# Redesigning a minibinder for the chaperone RbcX

The target was RbcX, a RuBisCO chaperone from Gloeobacterales.

Target sequence: MDLKAITKATAKVLVSYLTYQAVRVVLDQLRETDPQRAIWFNQFSTAKTLQDGEAYLRELVAVDPALAMRVMTVREHLAEQVADFLPELVRTGVQQSNMDHRRQYIERTLQLESPAESEAETPND

Starting minibinder: SKIREILERVIERAKEEGYSKEEAIGVAISYVLRVILKENPNPSIKYIREFLKDAREEVEEILEQ

The two are predicted to dock like this:
């Protein structure tokens, strides 16, 4: 078919696959260190379809940003393990997506601390 | 093998469309990776790494350097 479309579609599928693999790694870690959080994380991840790893991460960042950062870090390491055998475009795509997620999180946090803290509302007592 | 036949067809198609060697490798590997993930959506990362290593070697053989 369209050979360029194949590469682009594969990048999306690969990012979702790596996200799922990273979730499993983090879940295994939690089962040993924080079993209650592991139960929650498994239920959260099962209730969400991981067919879109980017949407999954946006939702996880909103609920548990620290855990989302762990997933992104593990996902990046997994991408590096296969990077030697993949086209450069796929490898850099994972790195760029992680940077975009981290940037959006930082901007939201700064926006909440900077403008919302002073100007938008009076503090409740 | 079935994977080799797929790789040969994609590489032939990429050559017809004027793709560079690197572009042909990337498209061929991308195609077979999608086939694998469609049939087994959650393989281990070790399996994927070994599969990709073998697929790249086969693509390079097809291209005759």
């Amino acid at each position: 078919m369209d050979l360029k479309a194949i590469t682009k579609a594969t990048a999306k599928v690969l990012v979702s696959y790596l996200t799922y693999q990273a979730v499993r790694v983090v879940l295994d870690q939690l089962r040993e260190t924080d079993p209650q959080r592991a139960i929650w994380f498994n239920q959260f991840s099962t209730a969400k379809t991981l067919q879109d790893g980017e949407a999954y991460l946006r939702e996880l960042v909103a609920v548990d940003p620290a855990l989302a950062m762990r997933v992104m870090t593990v996902r990046e390491h997994l991408a590096e393990q296969v990077a030697d055998f993949l086209p450069e475009l796929v490898r850099t795509g994972v790195q760029q997506s992680n940077m975009d997620h981290r940037r959006q999180y930082i901007e939201r946090t700064l926006q909440l601390e900077s403008p919302a803290e002073s100007e938008a509302e009076t503090p409740n007592d | 093998s079935k994977i080799r036949e797929i790789l040969e067809r994609v590489i032939e198609r990429a050559k017809e469309e004027g793709y560079s060697k690197e572009e042909a490798i990337g498209v061929a590997i991308s195609y077979v990776l999608r086939v694998i993930l469609k049939e087994n959506p959650n393989p281990s990362i070790k399996y994927i790494r070994e599969f990709l290593k073998d697929a790249r070697e086969e693509v390079e053989e097809i291209l005759e350097q």

Every structure and every effect on binding described here was predicted computationally, not measured.

## 1. Arginine 49 to proline

Arg49, in the binder's third helix, rested against the target's Gln81 and Val82. With proline there, the design was predicted to bind far more weakly, and the starting sequence remained the current lead. No reliable binding arrangement emerged. Proline cannot donate the backbone hydrogen bond that a helix relies on, so it probably distorted this part of the binder.

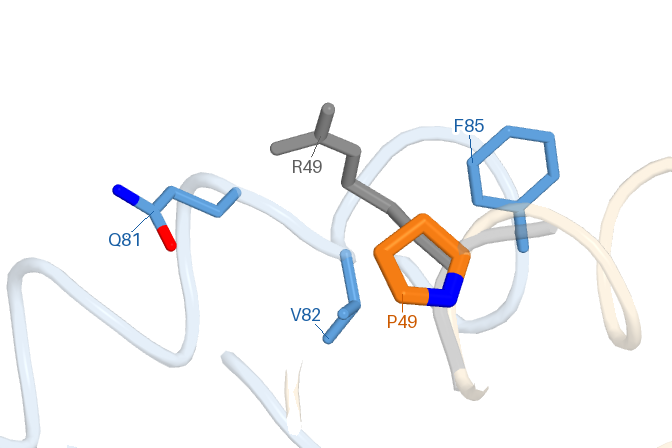
Arginine 49 to proline near Gln81, Val82 and Phe85, with the old side chain in gray, the new one in orange and target residues in blue. Each close-up shows one of several predicted models, with close polar atoms joined by dashes; the discussion ignores those that don't recur across predictions.

## 2. Lysine 53 to arginine

One turn along the same helix, Lys53 lay against the target's Phe85. The substitution was predicted to improve binding, and this design became the current lead. Arg53 kept the contact, while the binder's Val10 gained one with the target's Met1. Arginine's flat, charged tip may suit an aromatic ring better than lysine's small amino group does.

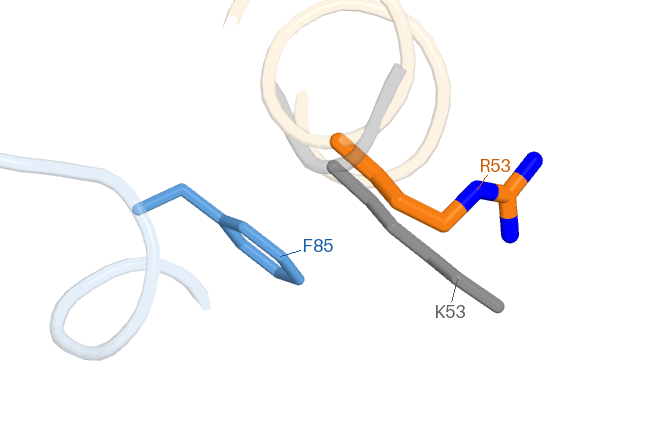
Lysine 53 to arginine beside the target's Phe85.

## 3. Alanine 14 to isoleucine, leucine 52 to glutamine

Ala14, in the first helix, only grazed the target's Leu3, whereas Leu52, in the third, nestled among the target's Val82, Phe85 and Leu86. The pair was predicted to impair binding severely and was dropped. The binder had no dependable position on the target. A polar amide plausibly fitted that hydrophobic patch poorly, though the bulkier isoleucine could also have crowded the binder's fold.

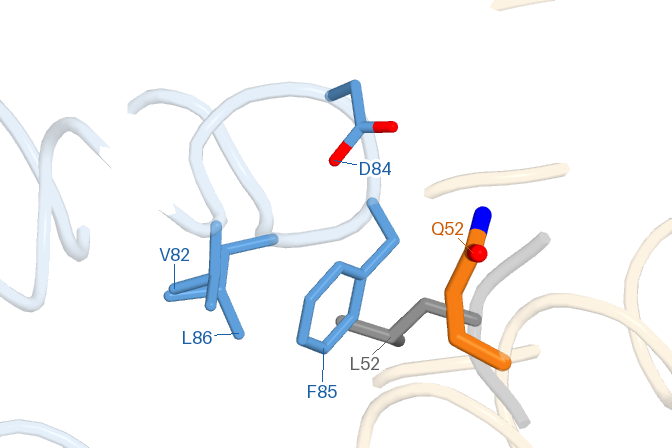
Leucine 52 to glutamine near the target's Val82, Phe85 and Leu86.

## 4. Serine 30 to aspartate, isoleucine 48 to asparagine

Ser30, in the second helix, sat against the target's Thr10 and shared a backbone hydrogen bond with it. Ile48, in the third, leaned on the target's Tyr17. Predicted binding was far weaker, so neither substitution was kept. The complex could not be modelled with confidence. Burying a charge beside Thr10 or losing a hydrophobic partner for Tyr17 could each have been responsible.

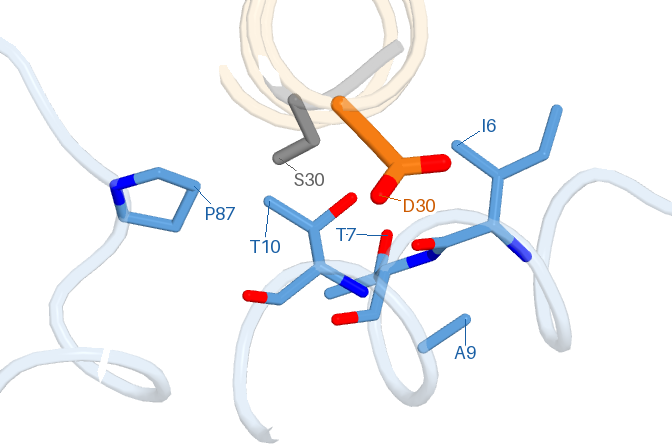
Serine 30 to aspartate, laid onto the earlier design's pose, near the target's Ile6, Thr7 and Thr10.

## 5. Serine 30 to alanine

This step changed only Ser30, the binder residue set against the target's Thr10. Predicted binding was essentially unchanged, and the current lead kept its serine. Ala30 preserved both the packing and the backbone hydrogen bond, although the binder's Asn42 lost a hydrogen bond to the target's Gln21. The serine hydroxyl was apparently dispensable.

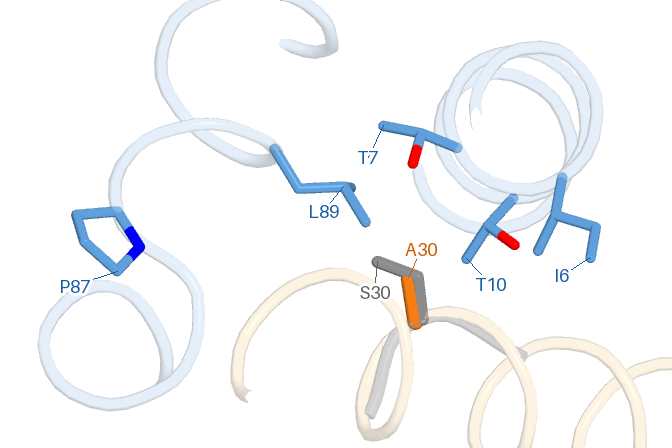
Serine 30 to alanine near the target's Ile6, Thr7 and Thr10.

## 6. Arginine 34 to leucine, arginine 49 to isoleucine

Arg34, in the second helix, covered the target's Ala9 and Thr10. Arg49 lay against the target's Gln81 and hydrogen-bonded to its backbone. The resulting design was predicted to bind more tightly and took over as the current lead.

Leu34 extended its reach to the target's Val13, and Ile49 stayed on Gln81 without the hydrogen bond. The binder's Pro43 also gained a backbone hydrogen bond to the target's Gln21. Hydrophobic side chains likely matched these largely nonpolar surfaces better, but the credit could not be divided between the substitutions.

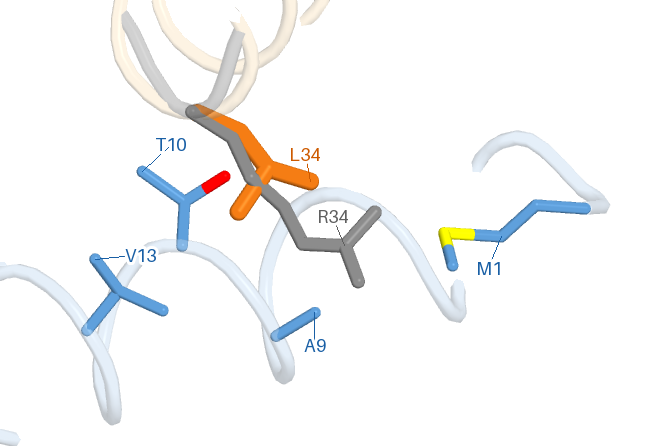
Arginine 34 to leucine near the target's Ala9, Thr10 and Val13.

## 7. Tyrosine 19 to glutamate, leucine 34 to tyrosine

Tyr19, in the loop after the first helix, packed against the target's Leu3, and Leu34 spanned the target's Ala9, Thr10 and Val13. Together these substitutions were predicted to impair binding greatly, and they were discarded.

Tyr34 retained leucine's partners, but Glu19 made no consistent contact with the target. Losing the aromatic cover over Leu3 was a plausible cause, although the larger ring at 34 may have contributed.

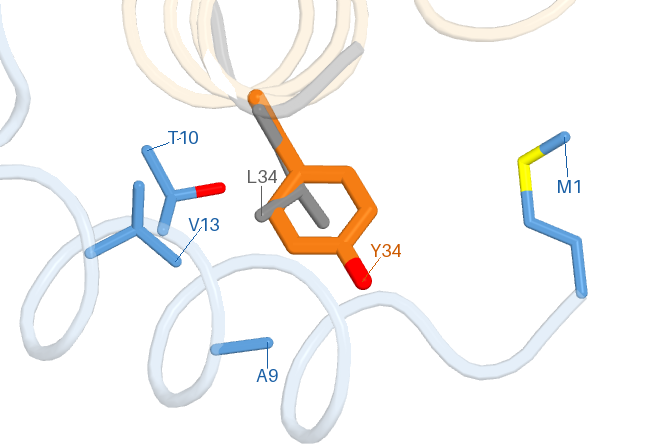
Leucine 34 to tyrosine near the target's Ala9, Thr10 and Val13.

## 8. Leucine 52 to valine

In the current lead, Leu52 touched the target's Val82 and Phe85. The valine variant was predicted to bind more weakly and was set aside. Val52 reached only Phe85. Neighboring contacts shifted too: the binder's Ile49 moved onto Val82 and Phe85, while its Ile29 lost the target's Leu86. Hydrophobic character alone seemed insufficient here, with leucine's extra length probably needed to fill the space.

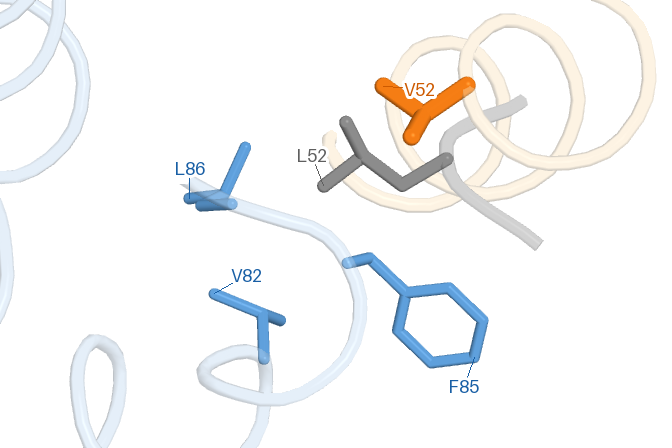
Leucine 52 to valine near the target's Val82, Phe85 and Leu86.

## 9. Glycine 26 to glutamine

Gly26, in the second helix, made only glancing contact with the target's Leu86. Tighter binding was predicted for the glutamine version, which became the current lead. The new side chain lay against the target's Pro87 and Glu88. It likely filled space that glycine had left empty, and replacing a flexible glycine may also have steadied the helix.

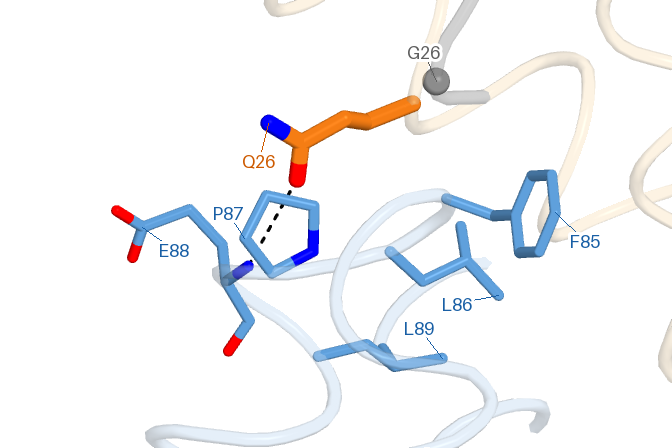
Glycine 26 to glutamine near the target's Leu86, Pro87 and Glu88.

## 10. Isoleucine 29 to leucine, leucine 37 to methionine

Both positions lay in the second helix, with Ile29 against the target's Leu86 and Leu37 against its Val13 and Tyr17. The substitutions made little difference to predicted binding and were not carried forward. Each new side chain kept its predecessor's partners, though the binder's Pro43 lost its backbone hydrogen bond to the target's Gln21. These sites appeared to accept similarly sized hydrophobic residues.

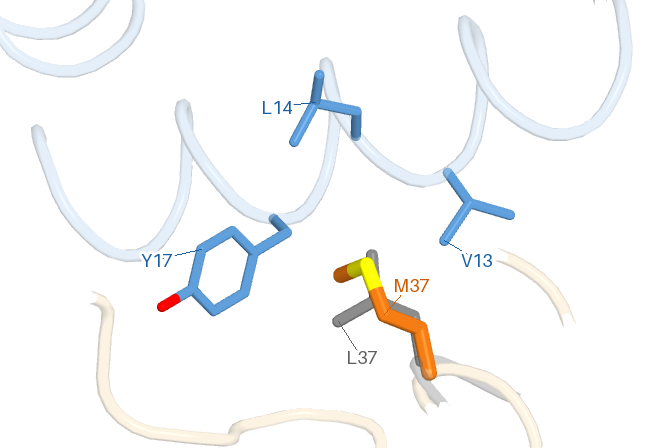
Leucine 37 to methionine near the target's Val13, Leu14 and Tyr17.

## 11. Proline 41 to tyrosine, proline 43 to serine

These prolines sat in the loop between the second and third helices. Pro41 brushed the target's Tyr17, while Pro43 packed against that ring and made backbone hydrogen bonds with it and the target's Gln21. The variant was predicted to bind about as well as the current lead, which stayed in place.

Tyr41 settled against the target's Ser16, Tyr17 and Tyr20 and hydrogen-bonded to the backbone of its Ser16, Tyr17 and Leu50. Ser43 kept the hydrogen bonds but not the packing. Losses there and at the target's Val82 and Pro87 may have offset the gains.

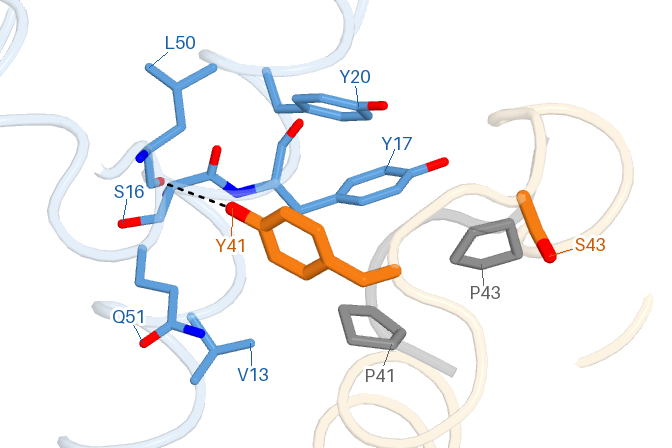
Proline 41 to tyrosine and proline 43 to serine near the target's Ser16, Tyr17, Tyr20 and Leu50.

## 12. Serine 30 to asparagine

The binder's Ser30 still packed against the target's Thr10, with the same backbone hydrogen bond. Asparagine was predicted to impair binding, so serine stayed. Asn30 kept those contacts and added a hydrogen bond to the target's Thr7, but the binder's Ile29 slipped off the target's Leu86. Since alanine had been tolerated, small size probably mattered more here than an extra hydrogen bond.

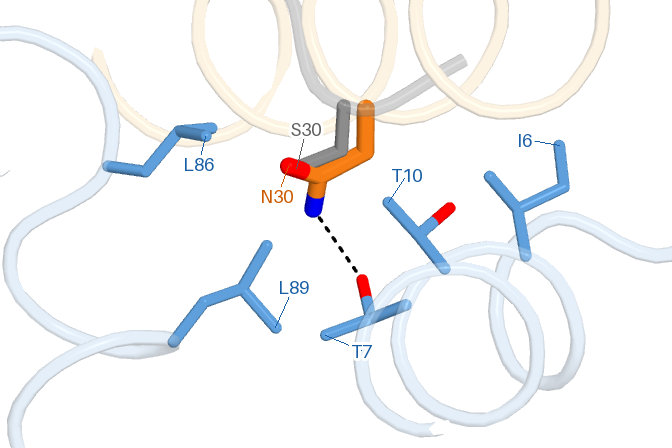
Serine 30 to asparagine near the target's Thr7, Thr10 and Leu86.

## 13. Isoleucine 29 to tryptophan, serine 30 to asparagine

These binder neighbors faced the target's Leu86 and Thr10, respectively. Changing both gave a design predicted to bind far more weakly, and it went no further. No trustworthy placement on the target was found. Asparagine alone had been less damaging, which suggested that tryptophan added to the harm, probably by overfilling a space suited to isoleucine or leucine.

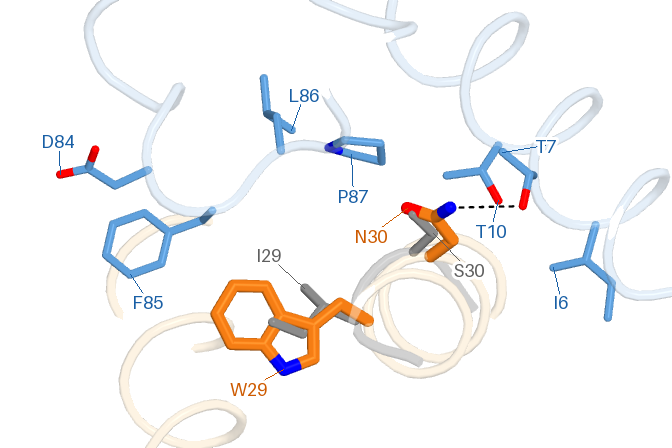
Isoleucine 29 to tryptophan and serine 30 to asparagine near the target's Thr10, Phe85 and Leu86.

## 14. Glutamate 17 to methionine, leucine 52 to aspartate

Glu17, in the binder's first helix, lightly touched the target's Met1 and Leu3, and Leu52 rested on the target's Val82 and Phe85. Predicted binding fell sharply, leaving the current lead unchanged.

Met17 packed against Leu3, but Asp52 held only Phe85, and the binder's Ile29 again lost the target's Leu86. A short, charged side chain in a hydrophobic patch was the likelier culprit, in keeping with the other substitutions at 52, though it was not tested alone.

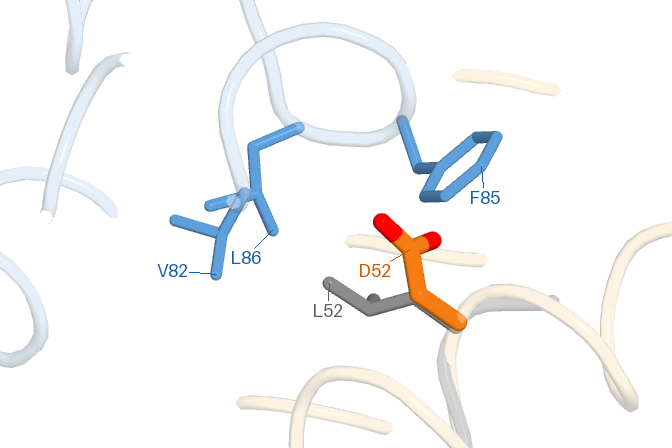
Leucine 52 to aspartate near the target's Val82, Phe85 and Leu86.

## 15. Leucine 33 to glutamate

Leu33, in the second helix, lay against the target's Thr10. This single substitution was predicted to weaken binding drastically and was rejected. Glu33 still touched Thr10 and even reached the target's Leu14, so lost contacts did not explain the result. More likely, the carboxylate was shielded from water in largely nonpolar surroundings, with no opposite charge to compensate.

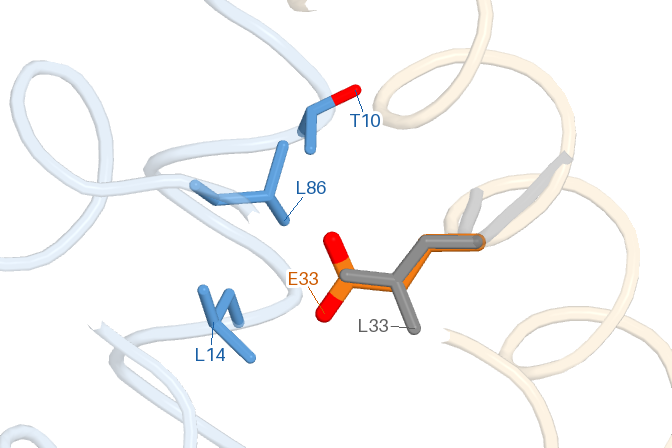
Leucine 33 to glutamate near the target's Thr10, Leu14 and Leu86.

## 16. Tyrosine 31 to lysine

Tyr31, also in the second helix, leaned on the target's Ile6. Lysine left predicted binding much as it was, and the current lead retained tyrosine. Lys31 kept the contact, and the binder's Val27 joined it on Ile6. Lysine's hydrocarbon stem could presumably stand in for the ring while its charge stayed in water.

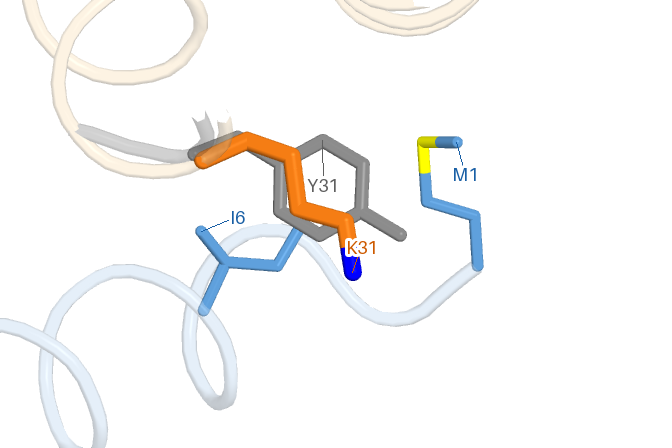
Tyrosine 31 to lysine near the target's Met1 and Ile6.

## 17. Asparagine 42 to histidine, isoleucine 48 to valine

Asn42, in the loop before the third helix, touched the target's Tyr20, and Ile48 touched the target's Tyr17. This combination was predicted to improve binding and became the current lead.

Both new residues kept the same partners. The binder's Gln26 gained contact with the target's Leu86, and Ile49 picked up the target's Val82 as Leu52 let it go. Histidine's ring may have suited Tyr20, or the smaller valine may have let the helices settle, but the contacts did not single out either explanation.

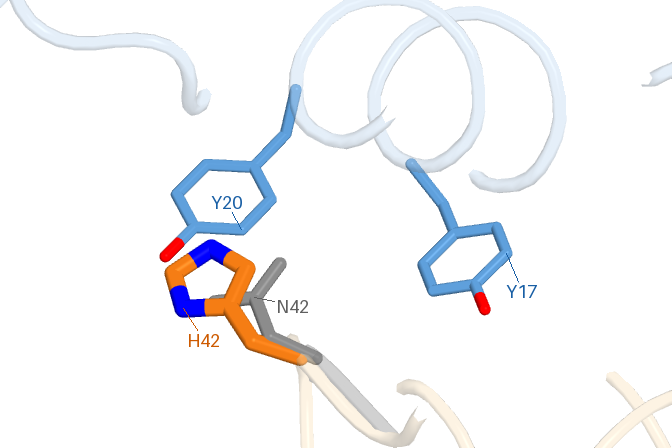
Asparagine 42 to histidine near the target's Tyr17 and Tyr20.

## The final design

The design from step 17 was the best overall, predicted to bind far more tightly than the starting binder through a confidently modelled interface. It carried Gln26, Leu34, His42, Val48, Ile49 and Arg53.

Final sequence: SKIREILERVIERAKEEGYSKEEAIQVAISYVLLVILKENPHPSIKYVIEFLRDAREEVEEILEQ

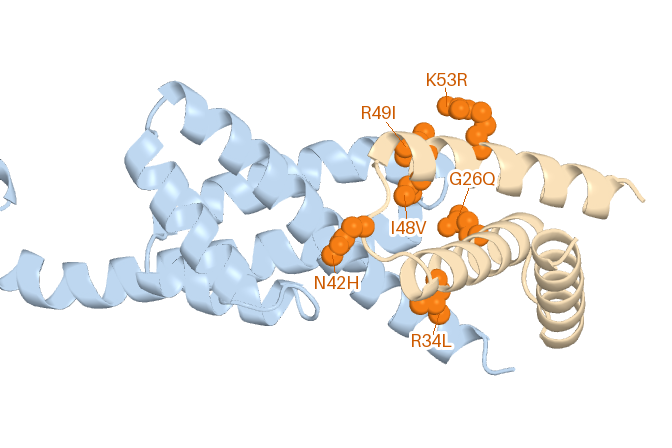
The final complex, with the target in pale blue, the binder in pale orange and side chains that differ from the start as orange spheres.

## What RbcX wants from a binder

The predictions favored hydrophobic cover along the target's helix from Ile6 to Tyr17. On the binder, that meant leucine at 33, leucine or methionine at 37 and, in paired substitutions, leucine at 34 and valine at 48. Position 30, close against the target's Thr10, suited a small serine or alanine, while 31 accepted tyrosine or lysine. The binder's loop and the start of its third helix, residues 43 to 45, supplied backbone hydrogen bonds around the target's Tyr17 and Gln21, with His42 against the target's Tyr20. The binder's Tyr19 seemed worth keeping over the target's Leu3.

Along the target's stretch from Gln81 to Pro87, the predictions favored leucine at binder position 52, arginine at 53, glutamine at 26 and a medium-sized hydrophobic residue at 29. Isoleucine served at 49.

They disfavored proline at 49, a negative charge at 33, shorter or polar side chains at 52, and added bulk at 30 or, probably, 29. Extra contacts and hydrogen bonds did not by themselves bring tighter predicted binding: side chains also had to match the size and polarity of the space they filled.